User: What chemical problem does this site on the gammaproteobacterial UPF0125 protein RICGR_0110 pose for an antibody Fv?

Target: MPFFQVDVVFADRSGEKIISILVPPNTCILAAIKLSGILLHFPQIHFKKNKVGIFGKLCTLDTPINAGDRIEIYQPLLIDPKKIRVNRAQKQKTSPYR

Starting Fv: VH: QVQLQESGPGLVKPSETLSLTCTVSGFSEGGNNIHWVRQAPGKGLEWLGVIDDMEVTEYNTPFTSRLTISVDTSKNQFSLKLSSVTAADTAVYYCARQEGQSLDHWGQGTLVTVSS VL: EIVLTQSPDFQSVTPKEKVTITCRASQSVSSYLHWYQQKPDQSPKLLIKHASTLQSGIPSRFSGSGSGTDFTLTINSLEAEDAATYYCQQSETVRYTFGQGTKLEIK

Backbone model:
Amino acid sequence: MPFFQVDVVFADRSGEKIISILVPPNTCILAAIKLSGILLHFPQIHFKKNKVGIFGKLCTLDTPINAGDRIEIYQPLLIDPKKIRVNRAQKQKTSPYR
Amino acid sequence: QVQLQESGPGLVKPSETLSLTCTVSGFSEGGNNIHWVRQAPGKGLEWLGVIDDMEVTEYNTPFTSRLTISVDTSKNQFSLKLSSVTAADTAVYYCARQEGQSLDHWGQGTLVTVSS
Amino acid sequence: EIVLTQSPDFQSVTPKEKVTITCRASQSVSSYLHWYQQKPDQSPKLLIKHASTLQSGIPSRFSGSGSGTDFTLTINSLEAEDAATYYCQQSETVRYTFGQGTKLEIK
């Protein structure tokens, strides 16, 4: 049996959305995200802004996944306090997460 | 500002393929999902499907065997093809943009009549 | 599939009165419930998103409430221009569904 289960997760102000899918062998993070339909649900997700990871560890989109992985799509990262305050102020006008 | 306009033939013969184009202007970088919705004369709204900017699609269940939604991202042109049409497919066809979780911009709609 | 059932199907109403339209979902849609207005020969127009958030440019006489399975669209002090068909729509799933519509006419 080649297919295995993973979860794809994103949170917005309405709450956390968890989508469980079955994927074939050699599936990467990006392919799992696309198969899940989570991008159809949350058009605000842009991989230039939103980092991804597995169980809290940052990964690249081409990272291979394993059975039981929790693939996480994160809010835009905060990289230092000064940049965080400037970016938060600029993006708070348009951000879905206030 | 986003504008959408549907185009295509107004008359299609039974058993043939209905083919429509939605041209989107004011398209912002990334994050624009385009939906197709139809409305038969005197009836309610019927959701047909959606495509995202990574070309992932989802279709309403009764249409999975007949419906194809596609995009040419270089032209901001979205296409709908519905094969094997009957009179029941006579409707006004809309394309609409998803902003967040709702459809905030709609095209004007185009009537397609399926008749011999 | 999530079925949305609106009530009533049709209502004839007097100007300046309060109008209430309901939408009931066959399963919880959380707050992913939106309302549209469609006037004759026009495209649908978004009124309310996320159950209760008024879309920019929509008059404040429109309001929405509810969560889960039961939702209400309210028009305080109906105006003649509000004669239209109203639809609820859920986005809890990637396959959107619409309610059957509620037609309001002015007496």

Model: The site mixes leucines and phenylalanines with lysines and histidines, mostly on helices and loops, so a binder must cover greasy surface without stranding polar groups. All structures and outcomes here are computed rather than measured, each effect reflecting how a model rates the interface.

HC and LC mark the binder's heavy and light chains, each numbered sequentially rather than by an antibody scheme.

User: HC N33 hydrogen-bonds to the backbone of target L39 and L40, while HC E58 grazes L40. Is HC N33->A + HC E58->Y predicted to strengthen or weaken binding?

Model: To weaken it, with no reliable pose emerging. Alanine's side chain cannot make those bonds, a plausible cause, though the tyrosine may contribute.

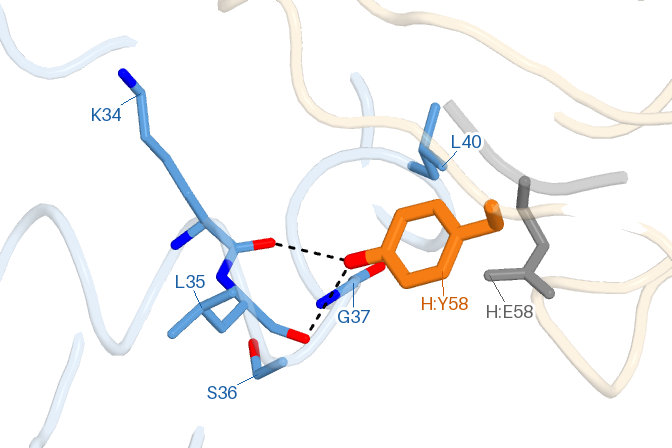
HC E58->Y near target K34, G37 and L40, with the old side chain gray, the new one orange and target residues blue. Here and below, any dashes link polar atoms that lie close in one sampled model; the text counts only contacts that most of the models share.

User: LC V94 rests against target G37 and L40. How does HC E58->D + LC V94->T stack up against the starting design?

Model: Far ahead on predicted binding, so both mutations stay. HC D58 still grazes target L40, and LC T94 covers the same residues as valine. The contacts don't explain the gain or single out either mutation.

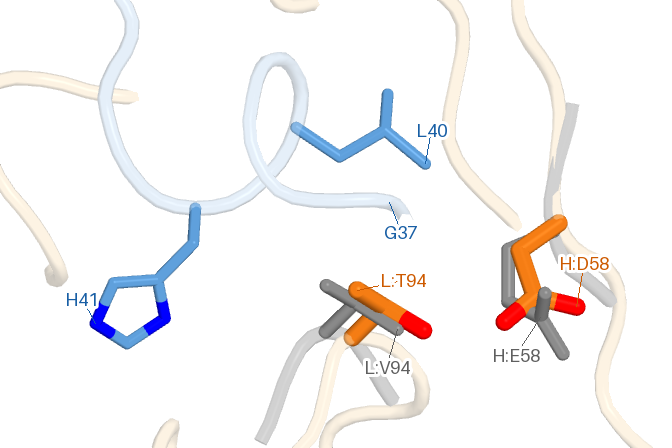
HC E58->D + LC V94->T beside target G37, L40 and H41.

User: HC M54 meets target K34 and F47. HC Q98 hydrogen-bonds to the target backbone at L40 and H41 and touches P43. LC Y32 bonds to target S14 and leans on H41. Would HC M54->D + HC Q98->L + LC Y32->S destabilise the complex?

Model: Yes, severely in the prediction, which finds no convincing arrangement. Losing hydrogen bonds and nonpolar surface together probably costs too much.

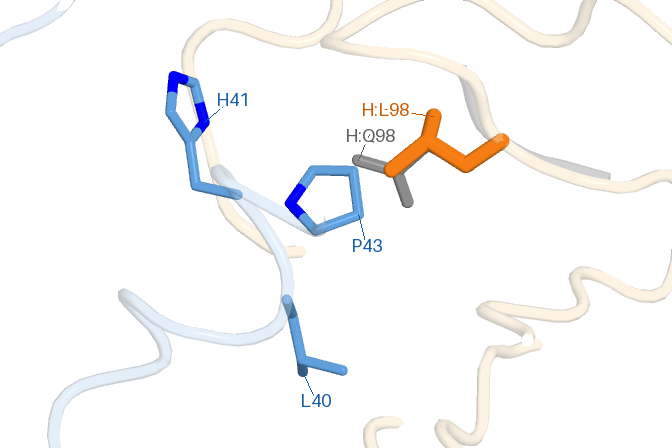
HC Q98->L with target L40, H41 and P43.

User: Is HC M54->L + LC T94->V favourable? It alters the contact with target K34 and F47 and restores valine beside G37 and L40.

Model: No, it is predicted to be unfavourable. HC L54 trades target F47 for L39, LC V94 loses target G37, and LC Y32 slips off target H41. Either mutation could be responsible.

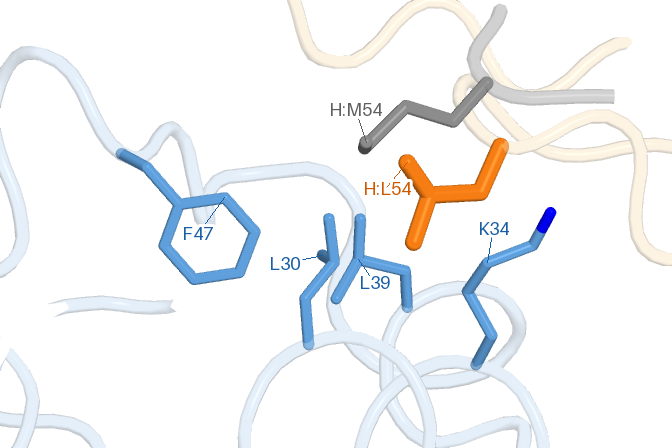
HC M54->L among target L30, K34, L39 and F47.

User: Does HC Q98->S alone, replacing a partner of the target's L40 and H41 backbone, favour or disfavour binding?

Model: It strongly disfavours modelled binding and leaves the pose uncertain. Serine can hydrogen-bond but is probably too short to reach that backbone.

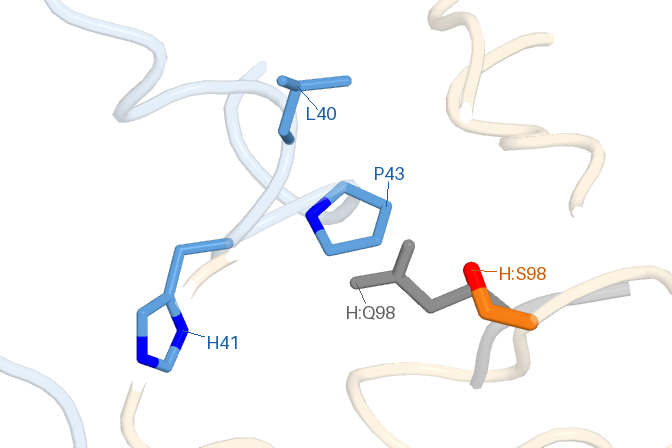
HC Q98->S facing target L40, H41 and P43.

User: HC G100 skims target H41 and P43, LC Q55 has no lasting contact, and the LC S91 backbone bonds to target H41. Explain what HC G100->S + LC Q55->H + LC S91->G does.

Model: It enhances predicted binding, making this mutant the best design so far. LC G91 keeps the bond, which needs no side chain. Contacts at all three positions are unchanged, leaving the gain unexplained.

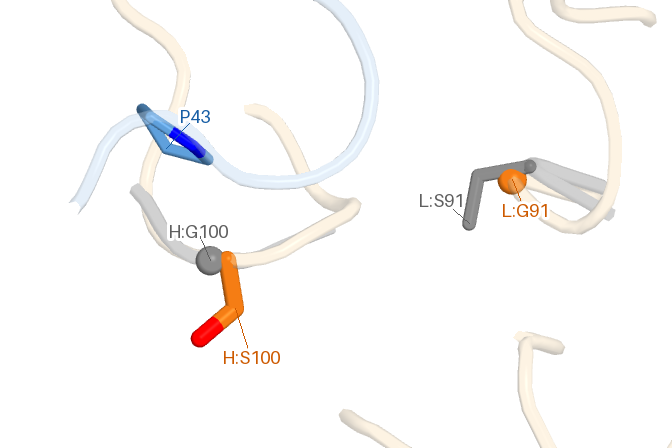
HC G100->S + LC S91->G, shown with target P43.

User: HC G31 and S100 brush target P43, which HC Q98 touches alongside its backbone bonds. Should HC G31->M + HC Q98->F + HC S100->N strengthen or weaken binding?

Model: It is predicted to weaken it greatly, without a dependable pose. Phenylalanine cannot replace glutamine's hydrogen bonds, and added bulk at the other positions may also matter.

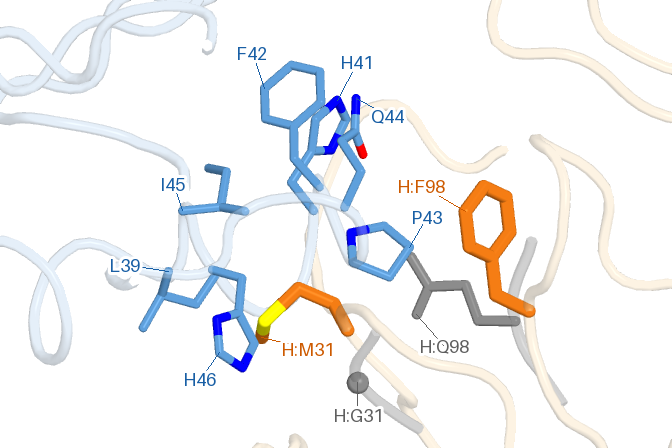
HC G31->M + HC Q98->F near target H41, P43 and H46.

User: LC Y32 lies against target H41, LC H50 grazes target S14, and LC T94 covers target G37 and L40. How does LC Y32->G + LC H50->F + LC T94->A compare with the best design so far?

Model: Far behind on computed binding. LC G32 and F50 make no stable contact, and LC A94 keeps only target L40. HC Q98 and Q101 also lose their bonds to target H41, suggesting that the light chain helps position the heavy chain.

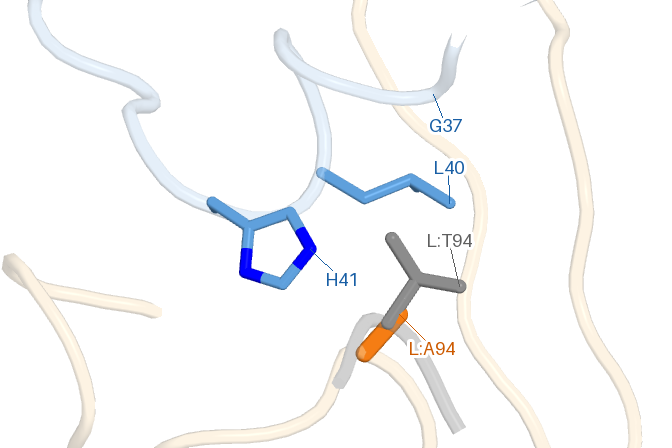
LC T94->A beside target G37, L40 and H41.

User: LC E92 holds target K17 through a salt bridge and a backbone hydrogen bond, while LC H50 only skims target S14. Would you expect LC H50->T + LC E92->S to destabilise the complex?

Model: Yes, marked destabilisation is predicted, with no trustworthy pose. Losing the charge pair is the likeliest reason, although this mutant doesn't isolate it.

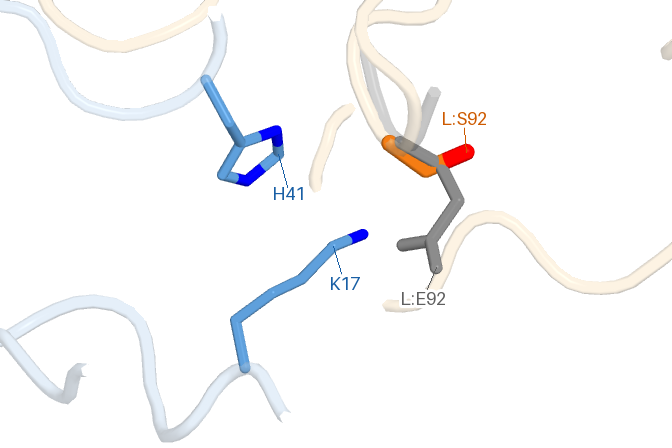
LC E92->S with target K17 and H41.

User: HC N33 bonds to the target backbone at L39 and L40 and now touches P43 too. Is HC N33->L a favourable change?

Model: No, it is highly unfavourable in the model, which cannot place the binder confidently. Leucine is similar in size, so the missing amide is probably what matters.

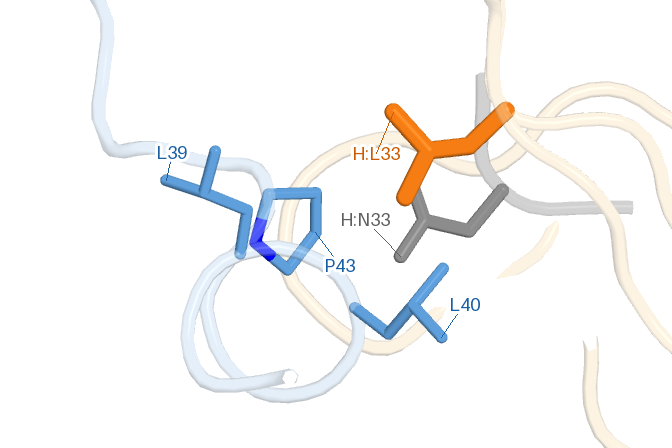
HC N33->L facing target L39, L40 and P43.

User: HC D52 sits against target L40. Does HC D52->N favour or disfavour binding?

Model: It favours predicted binding and is carried forward. The contact is the same, but a neutral amide is probably easier to bury beside leucine than a charged carboxylate.

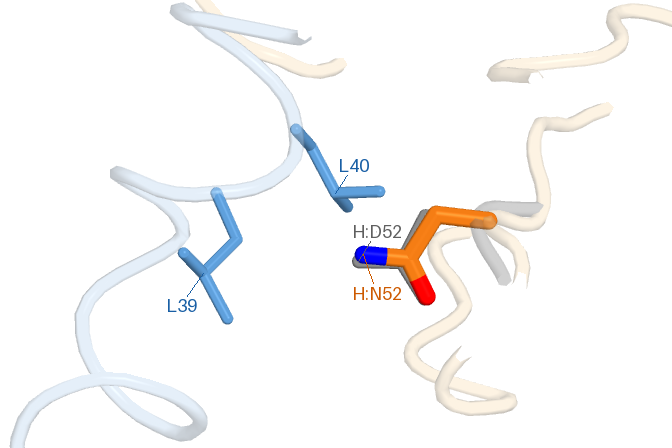
HC D52->N next to target L39 and L40.

User: Explain what HC N52->M does at that same contact with target L40.

Model: It sharply impairs modelled binding, even though methionine also reaches target L39 and LC E92 gains a backbone bond to target H41. More contacts need not help, and this position seems to prefer a compact polar residue.

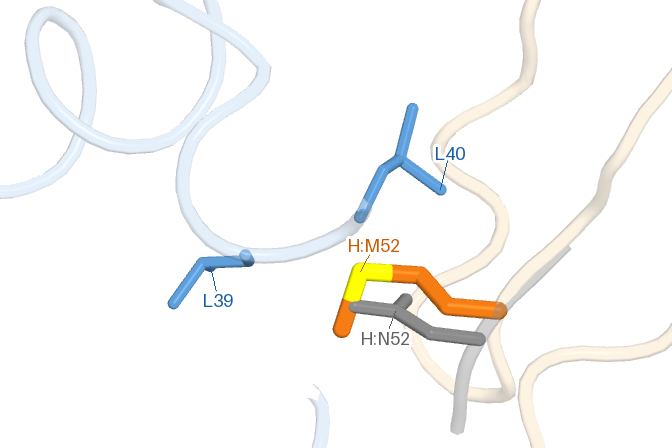
HC N52->M next to target L39 and L40.

User: HC Q101 rests on target H41 and bonds to its backbone. Will HC Q101->L strengthen or weaken binding?

Model: A large weakening is predicted, and no clear pose remains. Leucine offers packing surface but no side-chain hydrogen bond, which probably accounts for the loss.

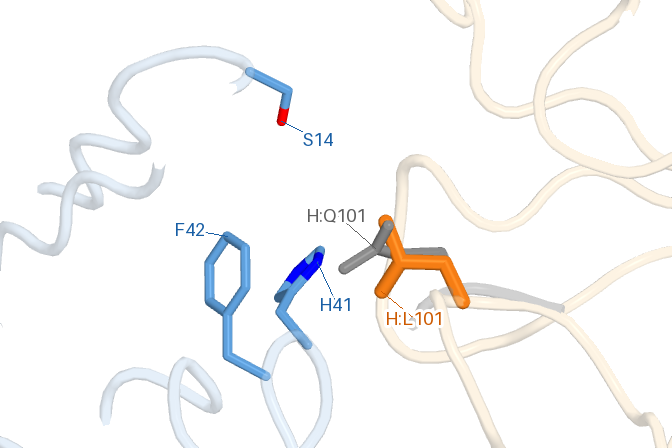
HC Q101->L near target S14, H41 and F42.

User: HC V50 touches target L40. Where does HC V50->M stand against the best design so far?

Model: Behind it on predicted binding. Methionine still meets target L40, but its longer, more flexible chain may fit less neatly.

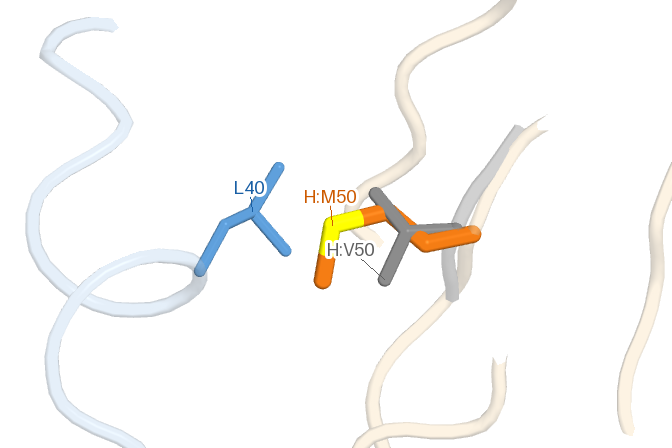
HC V50->M against target L40.

User: Would HC N33->R + HC Q98->Y, replacing two amides bonded to the target's L39 to H41 backbone, destabilise the complex?

Model: Yes, it is expected to be much less stable, with no credible pose. Both replacements can hydrogen-bond, but their bulk probably spoils the geometry.

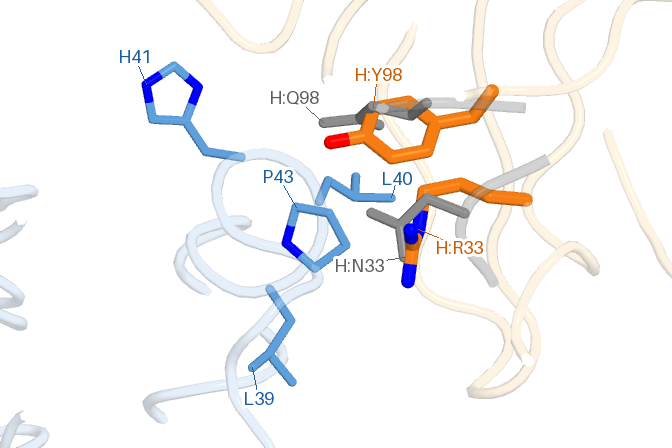
HC N33->R + HC Q98->Y around target L39, L40, H41 and P43.

User: HC G30 just reaches target H46. Is HC G30->D favourable?

Model: It is about neutral for predicted binding and is not kept. Aspartate only brushes target P43, Q44 and H46, consistent with a tolerant position at the rim.

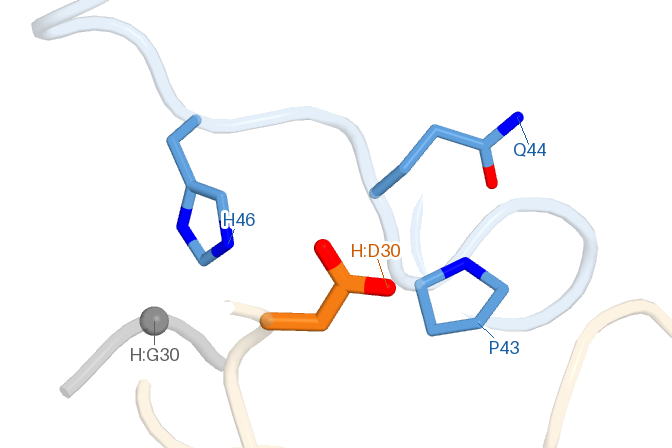
HC G30->D near target P43, Q44 and H46.

User: Does LC T94->Q, changing the residue over target G37 and L40, favour or disfavour binding?

Model: It disfavours computed binding. Glutamine keeps target L40 but loses G37, perhaps because a short branched side chain fits there more closely.

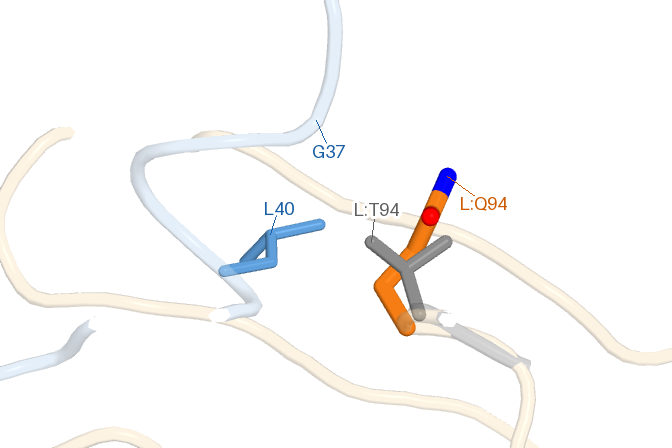
LC T94->Q beside target G37 and L40.

User: Which design is best overall?

Model: The one carrying HC D52->N + HC E58->D + HC G100->S + LC Q55->H + LC S91->G + LC V94->T. Its predicted binding is far better than the start's, and its interface is confidently modelled.

Final Fv: VH: QVQLQESGPGLVKPSETLSLTCTVSGFSEGGNNIHWVRQAPGKGLEWLGVINDMEVTDYNTPFTSRLTISVDTSKNQFSLKLSSVTAADTAVYYCARQESQSLDHWGQGTLVTVSS VL: EIVLTQSPDFQSVTPKEKVTITCRASQSVSSYLHWYQQKPDQSPKLLIKHASTLHSGIPSRFSGSGSGTDFTLTINSLEAEDAATYYCQQGETTRYTFGQGTKLEIK

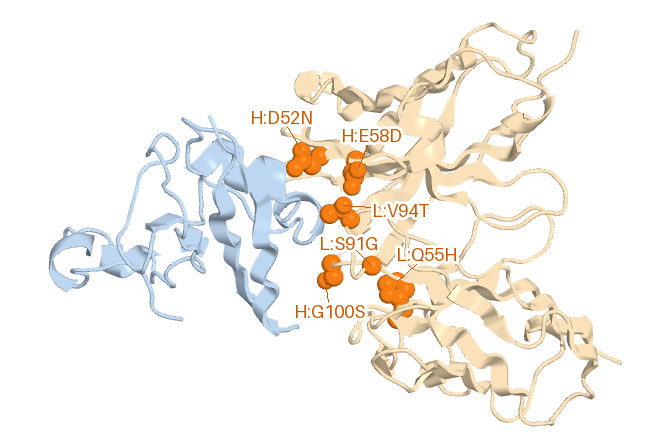
The whole final complex, with the target pale blue, the binder pale orange and side chains that differ from the start as orange spheres.

User: What does this target want from a binder?

Model: The predictions favour amides at HC N33, Q98 and Q101, bonding to the target backbone from L39 to H41. Around target L40, they favour compact residues: valine at HC 50, neutral asparagine at HC 52 and threonine at LC 94, which also covers target G37.

With less direct support, they favour keeping acidic LC E92 against target K17, aromatic LC Y32 against target H41 and nonpolar HC M54 against target F47. They argue against swapping the backbone-binding amides for greasy, shorter or bulkier residues, and against crowding target L40 with longer side chains.